Engineer: The target is phytoene synthase from Sphingomonas.

Target sequence: MTKPEFRLAMGYADSPERPALEALFALDDTLAGILRTTREPLVGQMRLTWWYEALGRLDTAPAPAEPVLTALQACVLPVGVSGAKLAGMIDGWEALLEPVLDAAAVDRFARDRGRRLFELAGSMLSVSDARIGLAGEGWALADLSQRLSDAPSRTLARARAVEALDAALRGHWPVKARALGALALSARFDVSASPAPPGSPKRVGRLAWHRLTGY

Starting minibinder: DDDEYFTASSSESEELEELRKRVRRKRRRKRRSGSSSFSSSELPPKPEDWNDGVPESVIKFAQARLNSDDDD

Analyst: All structures and binding outcomes here are computational predictions, not measurements.

Engineer: What do the binder replacements E12V, F38V and S39Q do?

Analyst: Predicted binding stays about the same. Neither sequence can be placed reliably on the target, so there are no contacts to interpret for these loop changes. The starting design remains the reference, our best so far.

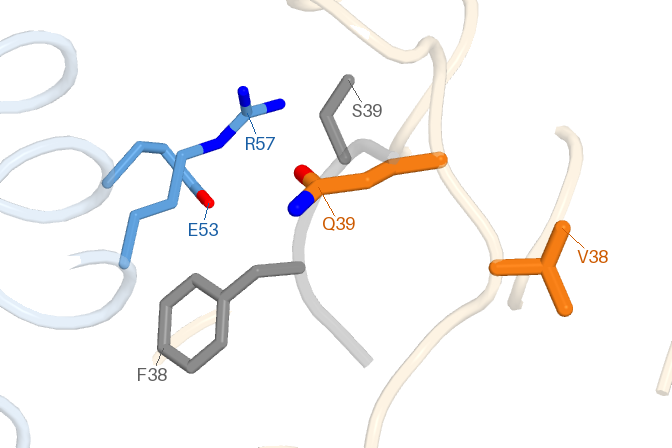
F38V and S39Q near target E53 and R57, with the old binder overlaid on the new pose (old side chains gray, new orange, target residues blue). In every panel, a dashed line is a polar contact in that particular model; some don't hold up in repeat predictions, and the text doesn't count them.

Engineer: And S37I, K46M and N51K?

Analyst: Together they are predicted to strengthen binding greatly, and this variant becomes the reference. The binder now has a credible pose. Of these loop residues, M46 rests against target W50, while I37 and K51 make no consistent contact. Methionine's flexible, nonpolar chain suits an aromatic face, but the gain cannot be assigned to any one replacement.

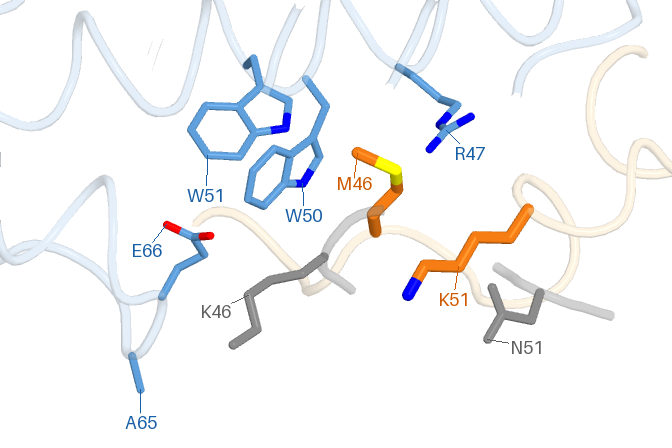
K46M and N51K with target R47, W50 and W51.

Engineer: What about E12L?

Analyst: Expected binding hardly moves, so the reference stands. Glutamate and leucine both meet target P41 from this loop position, suggesting that the contact needs no charge.

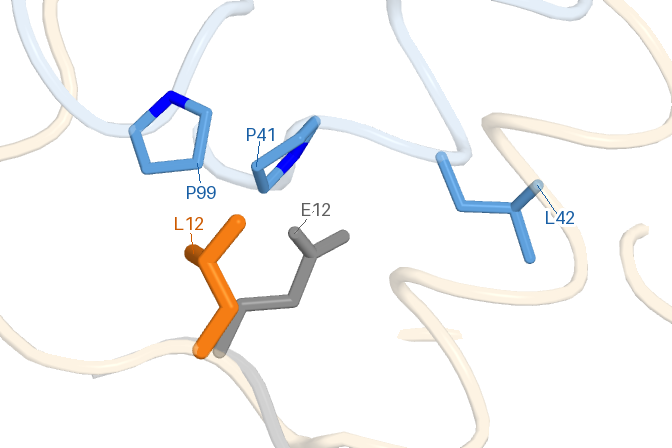
E12L with target P41, L42 and P99.

Engineer: How does V58T, in the second helix, fare?

Analyst: It makes little predicted difference and is not kept. Valine touches target L42 and V43, while the similarly sized but more polar threonine retains only V43. New contacts elsewhere, including binder I37 with target T49 and E53, may compensate.

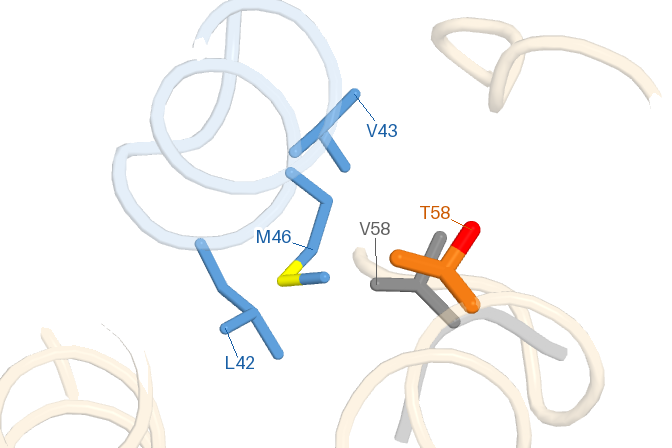
V58T with target L42, V43 and M46.

Engineer: And S41Y?

Analyst: That is predicted to weaken binding, so serine stays. Both residues hydrogen-bond to target R57 through the loop backbone, and the ring adds no contact. Binder R20 also loses its salt bridge to target E98, a possible indirect cost.

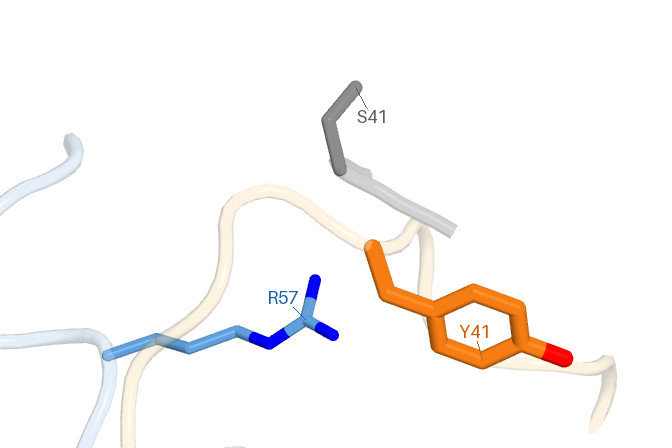
S41Y with target R57.

Engineer: What does R24L do in the first helix?

Analyst: Modelled binding is essentially unchanged, and so is the reference. Leucine preserves arginine's packing against target Q45 and E94 but cannot form its salt bridge to E98. Added contacts from binder R20 and I37 may offset that loss.

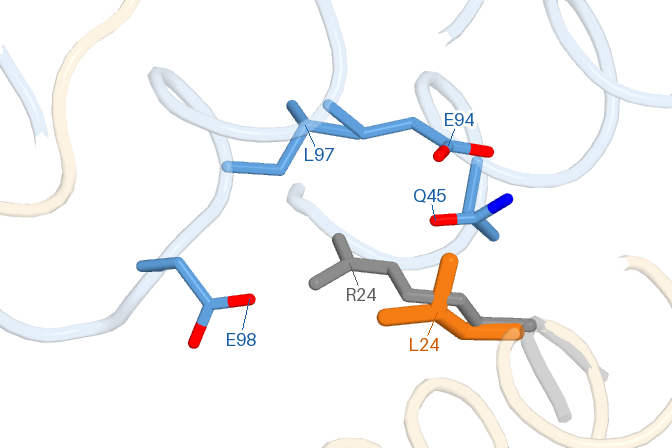
R24L with target Q45, E94, L97 and E98.

Engineer: What about E12N, R20L and F38K together?

Analyst: They are predicted to weaken binding sharply and are dropped. In the reference, binder E12 meets target P41, and binder F38 meets target E53. Binder R20 lies along target P41, L42 and Q45 while pairing with E98. The variant has no reliable pose. Leucine cannot reproduce arginine's combination of reach and charge, though the other replacements may also contribute.

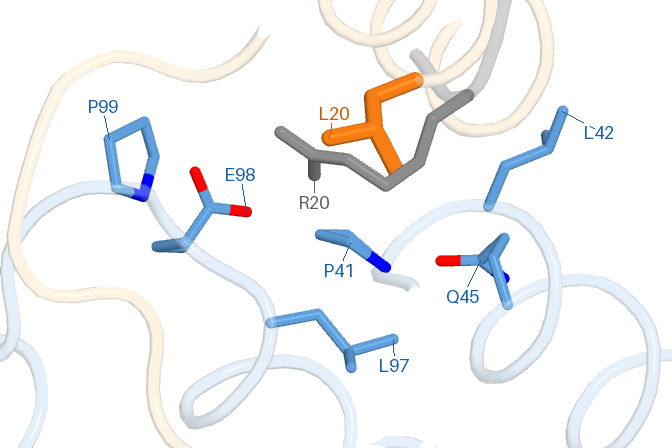
R20L overlaid on the earlier pose, with target P41, L42, Q45 and E98.

Engineer: And Y5M, E12P and E17K?

Analyst: Predicted binding is much weaker, so the reference holds. Binder Y5 normally nestles among target residues including L35, W93, L96 and L144, hydrogen-bonds to D143 and pairs backbones with R147. Binder E12 touches target P41, and binder E17 only grazes target P99. The variant cannot be placed with confidence. Losing tyrosine's ring and hydroxyl is a plausible cause, but proline's rigidity or the charge reversal could matter too.

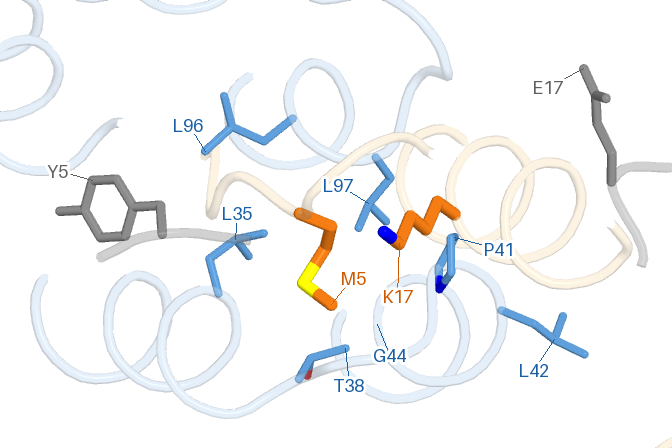
Y5M and E17K overlaid on the earlier pose, with target L35, P41, L96 and L97.

Engineer: What happens with W50A in the binder?

Analyst: It is predicted to strengthen binding substantially, giving a new reference. The loop tryptophan only brushes target V43 and R47, and alanine just grazes R39. Elsewhere, binder V54 gains packing against target V43, binder P47 a backbone hydrogen bond to target R47, and binder R20 a hydrogen bond to the target's L97 backbone. Removing a bulky, poorly engaged ring may let its neighbours settle closer.

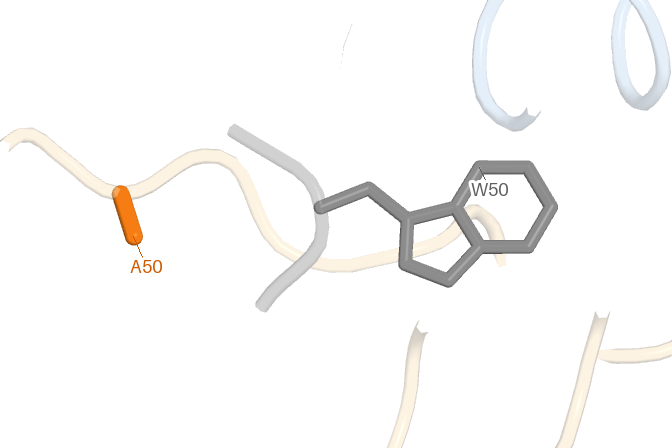
Binder W50A, with the old binder overlaid on the new pose.

Engineer: How about E4M, F6W and F38W?

Analyst: These leave expected binding about level and are not adopted. In the loops, binder M4 keeps target R147 and trades S149 for L148. Binder W6 retains the backbone bond to target L35 and much of phenylalanine's packing. Binder W38 adds a hydrogen bond to target E53 but loses Y52 and G56. The larger rings bring no evident net benefit in this combination.

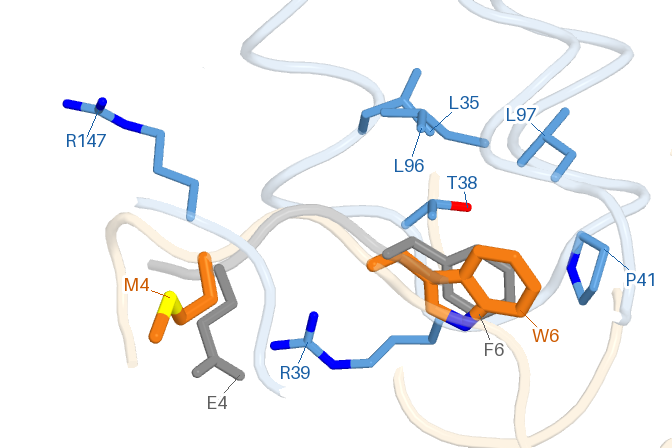
F6W and E4M with target L35, P41, L96, L97 and R147.

Engineer: And R27D with L43E?

Analyst: A large weakening of binding is predicted, and neither is kept. Binder R27, in the first helix, lies against target Y52 and I90 and forms salt bridges with D91 and E94, whereas aspartate only hydrogen-bonds to T49. Binder L43, in a loop, fits against target W50, E53, A54 and R57, whereas glutamate scarcely reaches W50. Both replacements shed packing and put negative charge near target acids, so either could be costly.

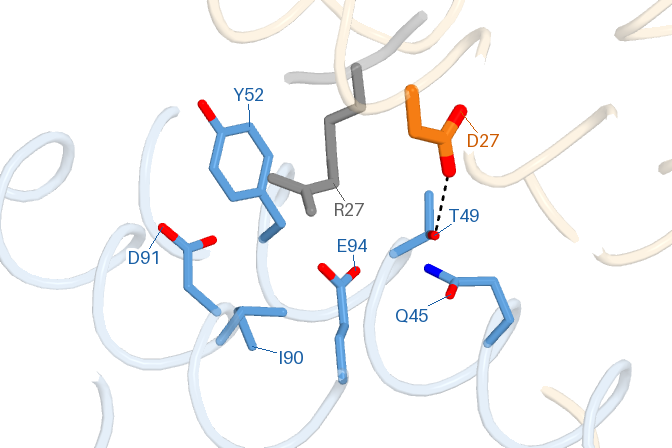
R27D with target T49, Y52, I90, D91 and E94.

Engineer: What about R24L with R27S?

Analyst: This pair is predicted to strengthen binding and becomes the reference. Binder L24 keeps target Q45, binder S27 only skims target T49, and both arginines' salt bridges disappear. However, binder R31 now pairs with target E94 and no longer sits near the like-charged target R116. Thinning the helix's positive charge may help R31 find a better position. R24L alone is neutral on an earlier reference, which does not establish that S27S is responsible here.

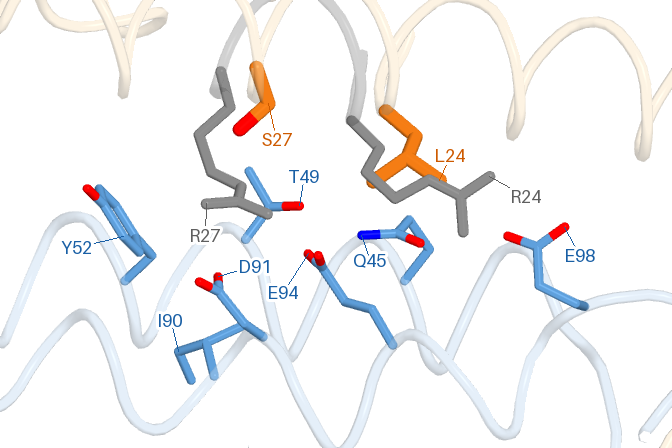
R27S and R24L with target Q45, T49, D91, E94 and E98.

Engineer: What does F6L do?

Analyst: Binding is predicted to weaken, so phenylalanine stays. Leucine keeps the backbone bond to target L35 and the packing against T38, R39, P41 and L97, even adding L35 and E40. Those local contacts don't explain the decline. It may reflect a shift at binder R20, which loses its hydrogen bond to target Q45 and its salt bridge to E98.

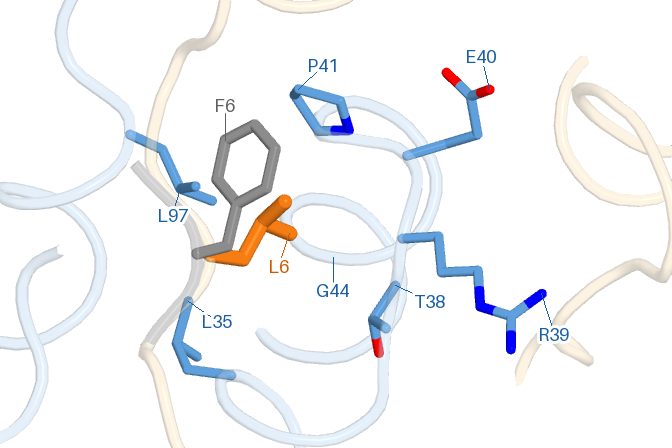
F6L with target L35, T38, R39, P41 and L97.

Engineer: And F6L with S27R?

Analyst: This also weakens predicted binding and is set aside. Unlike serine, the restored arginine reaches target Y52 and E94. Binder L6 sits as it does alone, and binder R20 again loses its bonds to target Q45 and E98. The regained salt bridge apparently cannot rescue F6L.

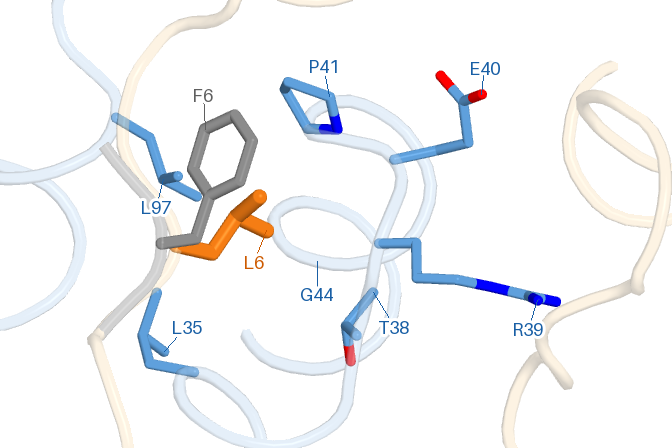
F6L with target L35, E40, P41 and L97.

Engineer: What about F6L with S36L?

Analyst: They are predicted to weaken binding severely, leaving the reference in place. The changes at binder L6 and R20 recur. In addition, the loop hydrogen bond from binder S36 to target E53 is lost, and leucine merely brushes target G56. Since the drop exceeds that of F6L alone, serine's hydroxyl probably matters.

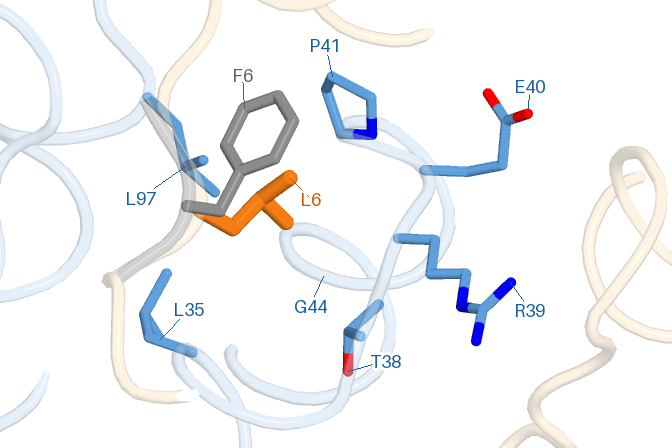
F6L with target T38, R39, G44 and L97.

Engineer: And S27R with S36L?

Analyst: Weaker binding is expected, so this variant is not kept. Binder R27 regains target Y52, I90, D91 and E94, but binder R31 loses its bridge to target E94 and again approaches R116. Binder L36 cannot hydrogen-bond to target E53 and only grazes Y52. Either replacement could account for the decline.

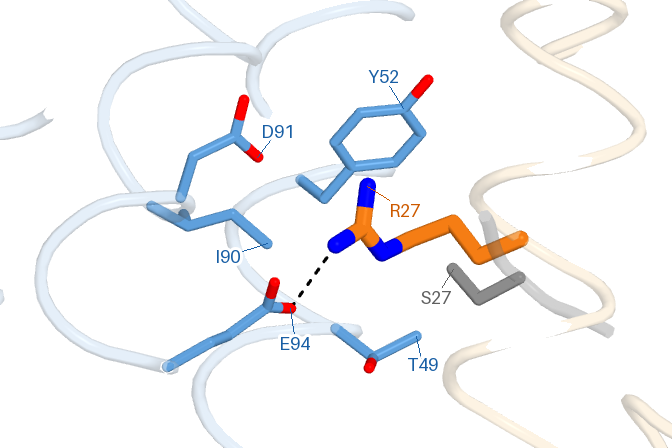
S27R with target Y52, I90, D91 and E94.

Engineer: Which design is best overall?

Analyst: The one carrying R24L, R27S, S37I, K46M, W50A and N51K. It has a confidently modelled interface and is predicted to bind far more strongly than the start.

Final sequence: DDDEYFTASSSESEELEELRKRVLRKSRRKRRSGSSIFSSSELPPMPEDAKDGVPESVIKFAQARLNSDDDD

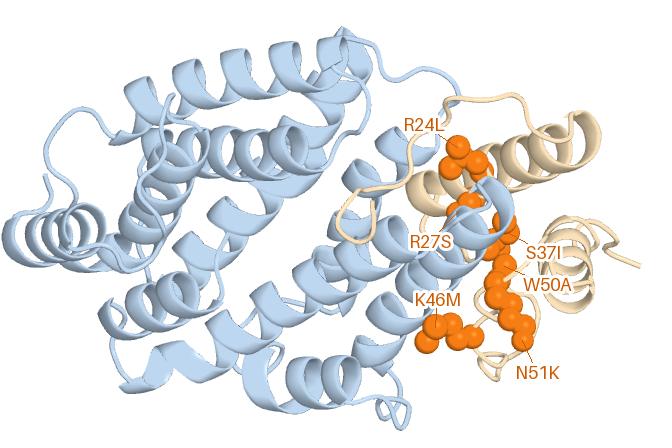
The final complex, with the target pale blue, the binder pale orange and side chains that differ from the start as orange spheres.

Engineer: What does this target want from a binder?

Analyst: The predictions favor aromatic residues at binder positions 5 and 6, with tyrosine reaching target D143 and phenylalanine beside target P41 and L97. They also favor nonpolar packing, with binder L43, M46, P47 and F61 around target W50, and binder V58 against target L42, V43 and M46. Several of these roles rest on contacts or combined replacements alone.

Among polar groups, they favor binder R20 reaching target Q45 and E98, binder R31 pairing with target D91 and E94, and a small hydrogen-bond donor at binder position 36 for target E53. Within the binder, they prefer alanine at 50 and leucine at 24 together with serine at 27. They argue against leucine at 6 or 36, tyrosine at 41, tryptophan at 50, and acids at 27 and 43 together.